Substitutions in a Minibinder for a PocR Ligand-Binding Domain-Containing Protein

The target is the PocR ligand-binding domain-containing protein from Massilicoli timonensis.

Target sequence: MTVRMEWGDVMDLEFKYCIEKALNDYQRLTGLRGYIVMDNEDINSASERNYFCKCLKTSTKALQECEICTLETFHAVKNAQKEMTYCCHAGLIKWAVPVKDGANSCVVMAEGVVSSKQLEESRDWIRHLKETYDVDDKVMEKAFQVVKVLNQSEMDASIQLLKDLIRFHLHYHRSTITV
Starting minibinder sequence: MSERERRKRELIYIAMAFLFYAMRYGMPEDKFGDSLVSLLEAKIEDIDGNDELVKDARKLIEEYKKKKKKK

Predicted structure:
Amino acid sequence: MTVRMEWGDVMDLEFKYCIEKALNDYQRLTGLRGYIVMDNEDINSASERNYFCKCLKTSTKALQECEICTLETFHAVKNAQKEMTYCCHAGLIKWAVPVKDGANSCVVMAEGVVSSKQLEESRDWIRHLKETYDVDDKVMEKAFQVVKVLNQSEMDASIQLLKDLIRFHLHYHRSTITV
Amino acid sequence: MSERERRKRELIYIAMAFLFYAMRYGMPEDKFGDSLVSLLEAKIEDIDGNDELVKDARKLIEEYKKKKKKK
């Protein structure tokens, strides 16, 4: 028996597809990964976006604090429908943007970065992580090399690009399927 | 040059390629091209103005702005 998909079902699948295309372009242009959060169950999968975070989350404490921080941000952005820049439990600067297209909605979250000031203070910061989460400081020093360093202008441009890429892909796709 | 500097230069080059391609094969609606320019401007901000990549990026930005005005 063949089950025909409803119009709403097609739009839901294409909503995620368009955002995934936007995130692919975002990564190519900025070097930063992004991920879609639609509900609380997405938090676990969304929390491992770079090697530094993966290494830190070998600590159960760090993992739990990351999940709490991410969950609180998801709900804050979803409820306010306003993008948010925040500093996570590990000191990375992150941002999240709400996305709404008709009945479809989600929050898109970006990989964390550090400022030039944080880079200059990285030895003290990694020592703090070792003391707080009982992680190997040499492992964390090596893993820190993958964390992107952005100035304020780069952060602002990256946040705006994320919003515009998502808007572009959603609008362009709608234009190609409307007859 | 440092690894981070090399990566930054690679990202500048990629953004320039996106902007060049968008200009040649049709501009997407307005704000995408403007966002690419803002990203390029932010990334070259701290690089020596005599750097050849920075000069090339600025030429492409000027071409974009010129082409946008003729619309």
């Amino acid at each position: 028996m063949t089950v025909r998909m409803e119009w709403g079902d097609v739009m839901d699948l294409e909503f995620k597809y368009c955002i995934e295309k936007a995130l692919n372009d975002y990564q190519r242009l900025t070097g930063l990964r992004g991920y879609i959060v639609m509900d609380n169950e997405d938090i676990n999968s969304a929390s491992e976006r770079n090697y530094f975070c993966k290494c830190l989350k070998t600590s159960t404490k760090a993992l739990q604090e990351c999940e709490i921080c991410t969950l609180e941000t998801f709900h804050a952005v979803k409820n306010a429908q306003k993008e948010m820049t925040y500093c996570c439990h590990a000191g990375l600067i992150k941002w999240a943007v709400p996305v709404k297209d008709g009945a479809n909605s989600c929050v898109v979250m970006a990989e964390g970065v550090v400022s030039s000031k944080q880079l200059e203070e990285s030895r003290d910061w990694i020592r703090h992580l070792k003391e707080t989460y009982d992680v190997d400081d040499k492992v964390m020093e090596k893993a820190f090399q993958v964390v992107k360093v952005l100035n304020q202008s780069e952060m602002d441009a990256s946040i705006q690009l994320l919003k515009d890429l998502i808007r572009f892909h959603l609008h362009y796709h709608r234009s190609t399927i409307t007859v | 040059m440092s690894e981070r500097e090399r990566r930054k230069r690679e990202l500048i080059y990629i953004a320039m390629a996106f902007l060049f391609y968008a200009m040649r094969y049709g501009m997407p609606e307005d704000k995408f091209g403007d966002s690419l320019v803002s990203l390029l401007e932010a990334k070259i901000e701290d690089i020596d103005g005599n750097d050849e990549l920075v000069k090339d990026a600025r030429k492409l930005i000027e071409e974009y702005k010129k082409k946008k005005k003729k619309k």

The structures and the verdicts on binding alike were computed from modelled interfaces, not measured in an experiment.

1. The first design carried Asp46Ser, in the loop after the binder's second helix, and its predicted binding was weaker than that of the starting design. Asp46 had hydrogen-bonded to the target's Asn151, whereas Ser46 made no lasting contact. Nearby, the binder's Lys43 also lost its packing against the target's Glu154. The shorter, uncharged serine probably could not replace the aspartate's interaction. The starting design remained the incumbent.

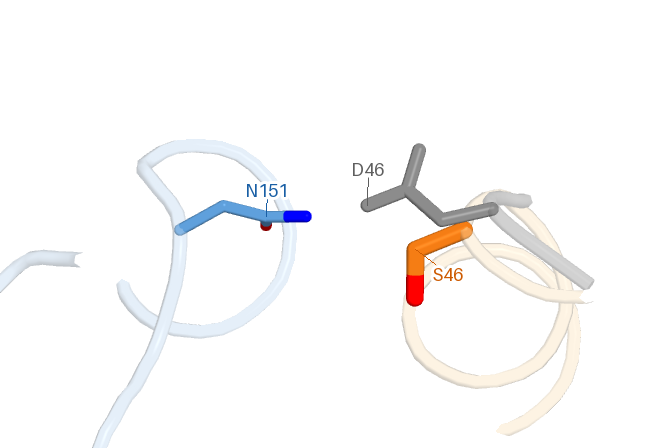
Close-up of Asp46Ser near the target's Asn151, with the old side chain gray, the new one orange and the target blue. Each close-up shows one of several predicted models, with close polar atoms joined by dashes; the discussion ignores those that don't recur across predictions.

2. Lys31Tyr + Leu36Met + Lys43Glu, all in helix 2, was strongly disfavored by the calculation. In the incumbent, Lys31 sat near the target's Arg167, a like charge; Leu36 packed against Leu29 of the target; and Lys43 formed a salt bridge with the target's Glu154. The variant could not be placed reliably, so its new contacts are unknown. Glu43 would replace an attractive charge pairing with a repulsive one, a plausible contribution, but the three effects cannot be separated. The incumbent stayed.

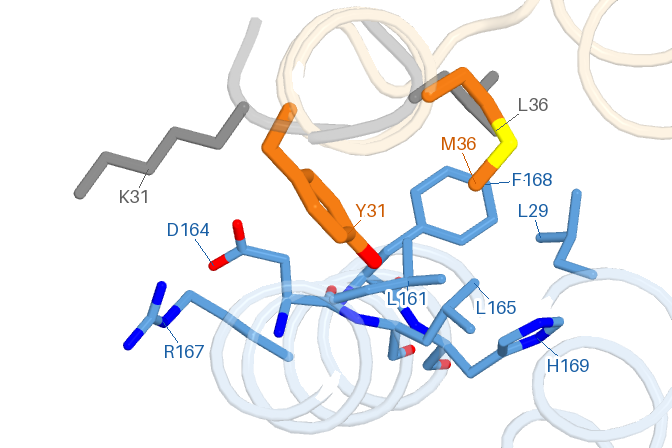
Close-up of Lys31Tyr and Leu36Met, laid onto the earlier design's pose, with target residues including Leu29, Arg167 and Phe168.

3. Ile14Glu, in helix 1, was predicted to strengthen binding by a large margin. Ile14 had made only slight contact with the target's Arg28 and Leu29; Glu14 formed a salt bridge with Arg28. An acidic side chain facing a basic one is the likely reason. Elsewhere, the binder's Ser35 and Leu39 gained packing against the target's Gln160 and Ala157, while Lys8 lost its salt bridge with Glu154. This design became the incumbent, and Glu14 was carried forward.

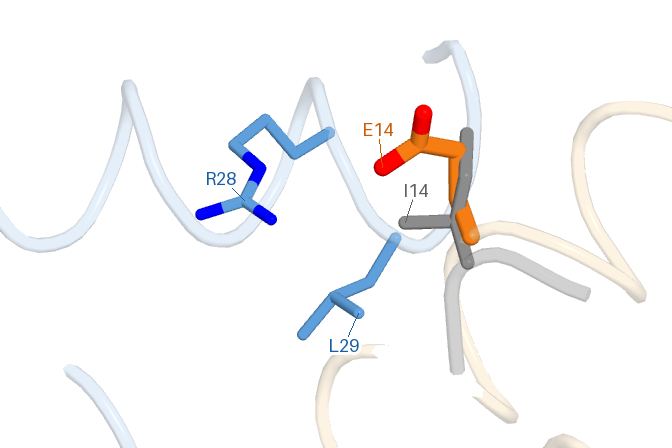
Close-up of Ile14Glu beside the target's Arg28 and Leu29.

4. With Glu14Trp + Phe32Trp + Ala42Lys, predicted binding was much weaker. The incumbent's Glu14 held its salt bridge with the target's Arg28, Phe32 packed against Leu165 and Phe168 of the target, and Ala42 lay against its Ser153 and Glu154. No dependable placement emerged for the variant. Tryptophan at 14 would remove the charge that paired with Arg28, which may have contributed, but the group does not show how much each substitution cost. The incumbent was retained.

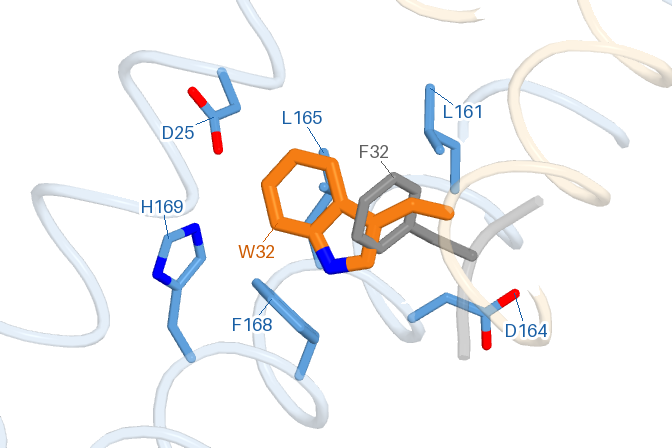
Close-up of Phe32Trp, laid onto the earlier design's pose, near target residues including Leu161, Leu165 and Phe168.

5. Lys31Gln left predicted binding essentially unchanged. Lys31, in helix 2, had packed against the target's Phe168; Gln31 made only light contact with the target's Asp164, Phe168 and His171. The lysine's charge therefore seemed to matter little here, perhaps because it had no opposite charge as a partner in the model. The substitution was not carried forward.

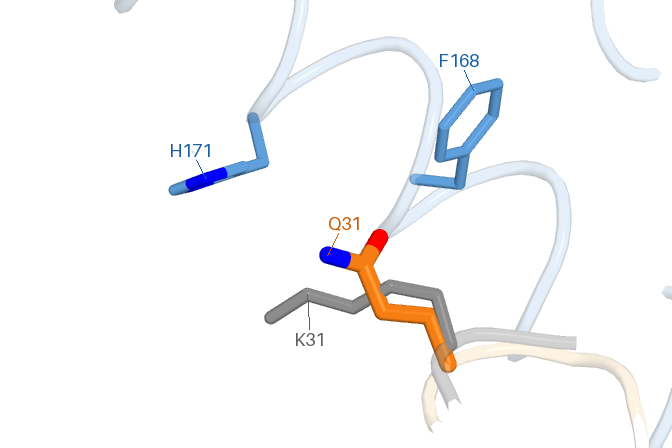
Close-up of Lys31Gln near the target's Phe168 and His171.

6. Arg4Gln, near the start of helix 1, was predicted to weaken binding. Arg4 had hydrogen-bonded to the backbone of the target's Phe144 and Val147 and packed against Gln145 and Val149. Gln4 kept only a slight contact with Gln145. Glutamine is polar too, but shorter, and probably could not maintain the same reach. Arg4 stayed in the incumbent.

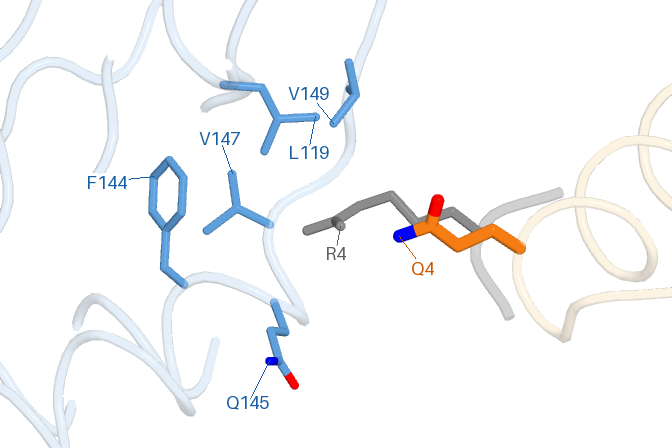
Close-up of Arg4Gln among the target's Phe144, Gln145, Val147 and Val149.

7. Phe18His, in helix 1, was heavily disfavored by the calculation. Phe18 had packed against the target's Asp25, Arg28 and Leu29, but His18 packed against Leu29 alone. The smaller, more polar ring was probably a poorer match for this partly greasy surface. New packing by the binder's Ser35 on Asp164 and Leu39 on Thr30 did not make up for the change. The incumbent kept Phe18.

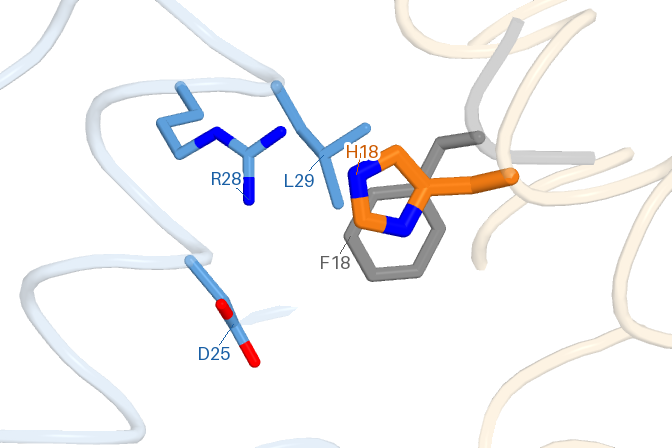
Close-up of Phe18His beside the target's Asp25, Arg28 and Leu29.

8. Arg7Leu + Phe18Ala + Ser35Asn gave much weaker predicted binding. Arg7 lost its hydrogen bond to the backbone of the target's Gln145, and Leu7 packed against Lys148 instead. Ala18 made only slight contact with Leu29, in place of the broad packing of Phe18. In helix 2, Asn35 kept the hydrogen bond to the target's Asp164 but lost the packing of Ser35 on Gln160 and Leu161. The loss of the aromatic ring may have weighed heavily, though the combination cannot prove it. The incumbent was unchanged.

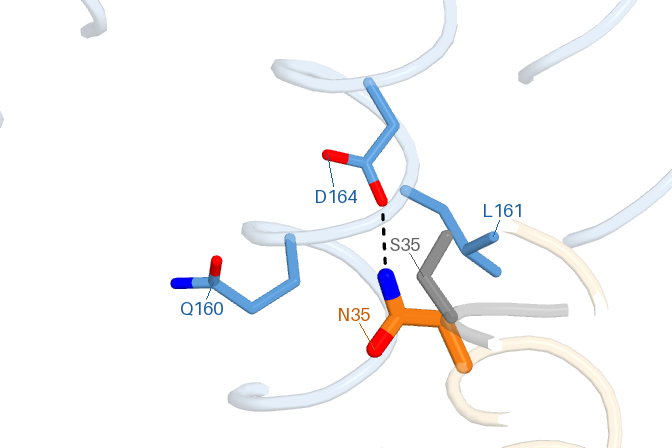
Close-up of Ser35Asn near the target's Gln160, Leu161 and Asp164.

9. Ala42Tyr, in helix 2, was predicted to weaken binding greatly. Ala42 had packed against the target's Ser153 and Glu154. With Tyr42 the model gave no trustworthy placement, so any replacement contacts are unknown. The much larger side chain may not have fitted where alanine had sat close to the target. Ala42 was kept.

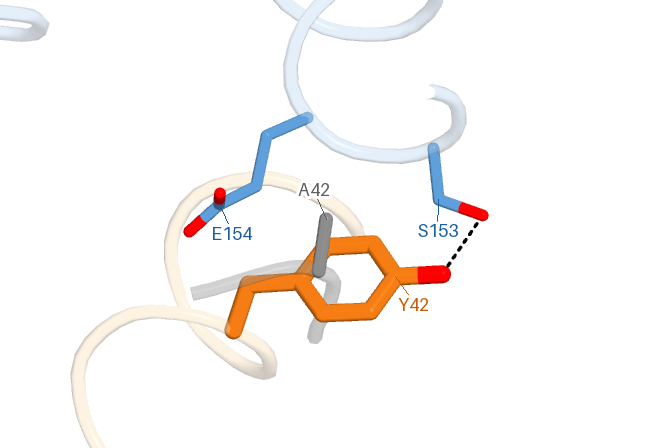
Close-up of Ala42Tyr near the target's Ser153 and Glu154.

10. Phe18Tyr made almost no difference to predicted binding. Tyr18 retained packing on the target's Asp25 and Leu29 and added a hydrogen bond to Asp25, but lost the packing on Arg28. Elsewhere, the binder's Phe32 gained contact with Asp164 while Pro28 lost its contact with Phe168. The preserved aromatic ring probably explains why the change was tolerated. The incumbent nevertheless continued with Phe18.

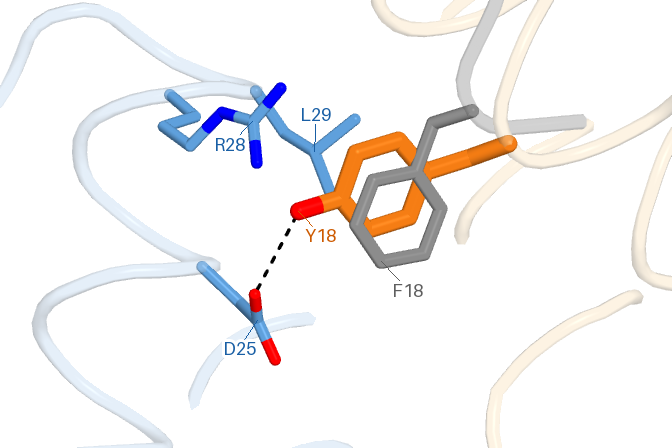
Close-up of Phe18Tyr beside the target's Asp25, Arg28 and Leu29.

11. Arg4Gln + Lys8His + Phe32Gln was predicted to bind far less well. In the incumbent, Arg4 held the target's 144–149 stretch, Lys8 touched Glu154 lightly, and Phe32 packed against Leu165 and Phe168. The variant's position was too uncertain to read new contacts from. Arg4Gln alone had already been unfavorable; replacing the greasy Phe32 with a polar side chain may have added to the loss. The incumbent remained in place.

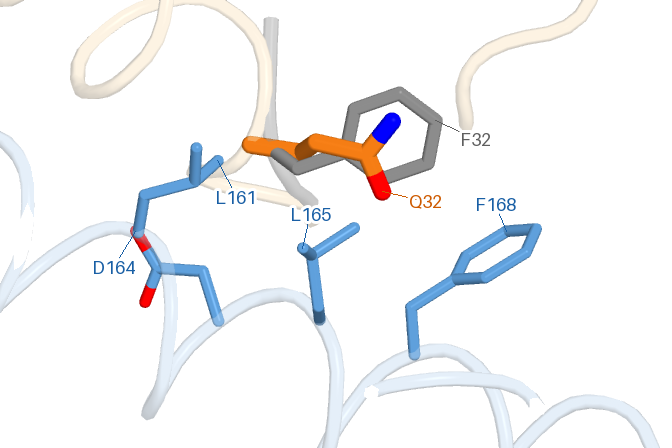
Close-up of Phe32Gln near the target's Leu161, Asp164, Leu165 and Phe168.

12. Phe18Tyr + Glu29Asp + Lys43Tyr was favored by the calculation, with stronger predicted binding than the incumbent. Tyr18 again hydrogen-bonded to the target's Asp25. In the loop between the helices, Glu29 had made no lasting contact, but Asp29 formed a salt bridge with Arg167. Tyr43 gave up the lysine's salt bridge with Glu154, still packed there, and hydrogen-bonded to the backbone of Leu29. Lys8 regained a salt bridge with Glu154, while some packing by Arg4, Leu11 and Ser35 was lost. Since Phe18Tyr alone had changed little, the gain probably needed one or both of the other substitutions. All three were carried forward in the new incumbent.

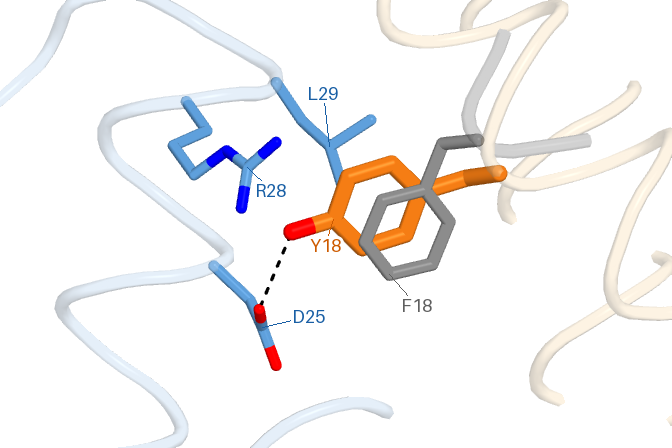
Close-up of Phe18Tyr, one of the three substitutions, beside the target's Asp25, Arg28 and Leu29.

13. Leu36Trp, in helix 2, caused a large predicted loss of binding. Leu36 had packed against the target's Leu29; Trp36 yielded no reliable placement. Both side chains are greasy, so the tryptophan's bulk is the likelier problem. Leu36 remained in the incumbent.

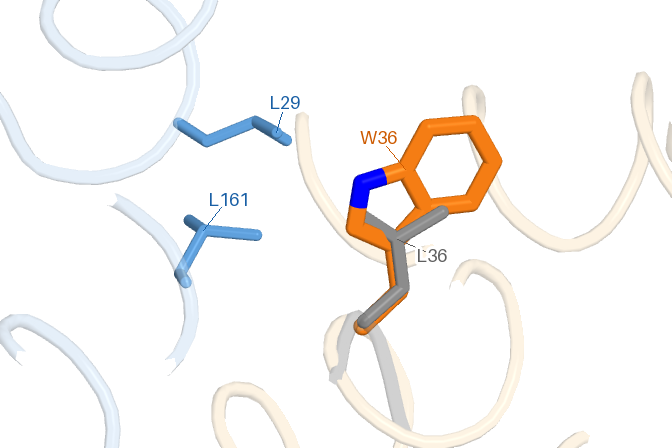
Close-up of Leu36Trp near the target's Leu29 and Leu161.

14. Glu14Gln + Lys31Glu + Leu36Ala was much weaker by prediction. Gln14 still packed against the target's Arg28 but lost the salt bridge. Glu31 gained one with Arg167, yet sat near the like-charged Asp164. Ala36 no longer packed on Leu29 and only grazed Leu161. The lost charge pairing at 14 and lost greasy contact at 36 plausibly outweighed the new salt bridge, although their shares are unknown. The incumbent held.

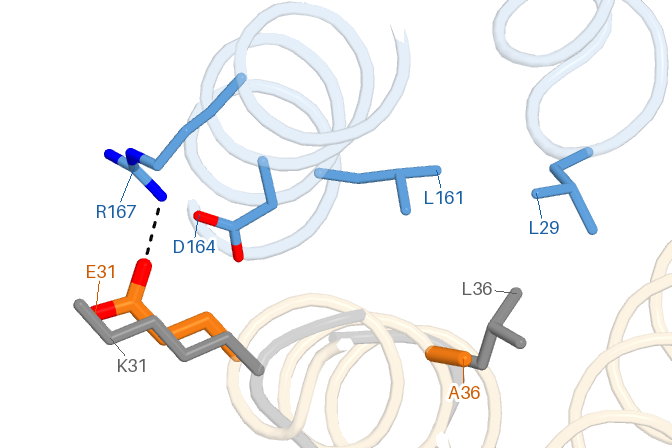
Close-up of Lys31Glu and Leu36Ala near the target's Leu29, Leu161, Asp164 and Arg167.

15. Arg4Leu + Lys31Arg + Tyr43Leu was also strongly disfavored. The incumbent's Arg4 hydrogen-bonded to the backbone of the target's Val147, Lys31 packed on Arg167, and Tyr43 hydrogen-bonded to the backbone of Leu29. The model did not settle on a position for the variant. Leucine cannot make side-chain hydrogen bonds, so losses at 4 and 43 are plausible, but the substitutions were not tested separately. The incumbent was not replaced.

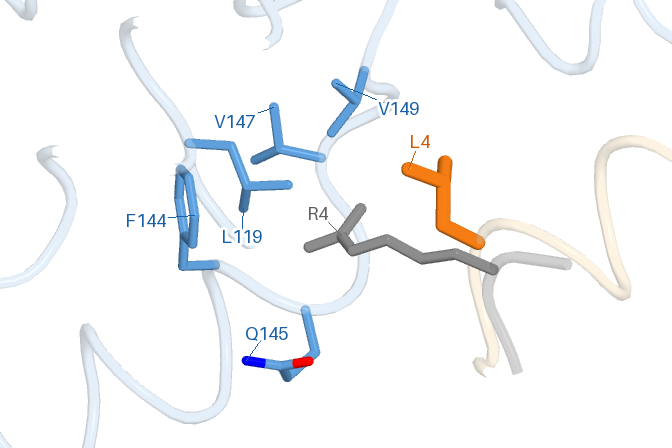
Close-up of Arg4Leu, laid onto the earlier design's pose, near the target's Phe144, Gln145, Val147 and Val149.

The overall best was the design with Ile14Glu, Phe18Tyr, Glu29Asp and Lys43Tyr, whose predicted binding was much stronger than the starting design's.

Best design sequence: MSERERRKRELIYEAMAYLFYAMRYGMPDDKFGDSLVSLLEAYIEDIDGNDELVKDARKLIEEYKKKKKKK

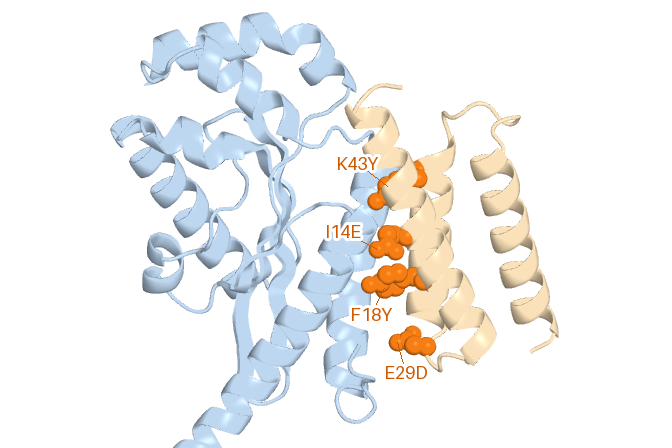
The whole complex, with the target pale blue, the binder pale orange and the side chains that differ from the start as orange spheres.

What this target wants from a binder

The predictions favor a binder that matches charge at the edges and keeps well-fitted, greasy contacts between them. Position 14 wants an acid to pair with the target's Arg28; this is the clearest single gain. Position 18 wants an aromatic ring, with phenylalanine and tyrosine nearly equal and histidine much poorer. Position 4 favors arginine, which reaches the backbone around Val147, and position 46 favors aspartate over serine, beside Asn151.

In helix 2, leucine at 36 suits the target's Leu29, and tryptophan there should be avoided. Position 42 wants a small residue such as alanine, not tyrosine. Phenylalanine at 32 looks worth keeping, though its replacements were tried only in groups. Position 31 tolerated glutamine; its other replacements appeared only in weaker combinations. Aspartate at 29, facing Arg167, and tyrosine at 43 are promising, but their separate contributions remain unresolved.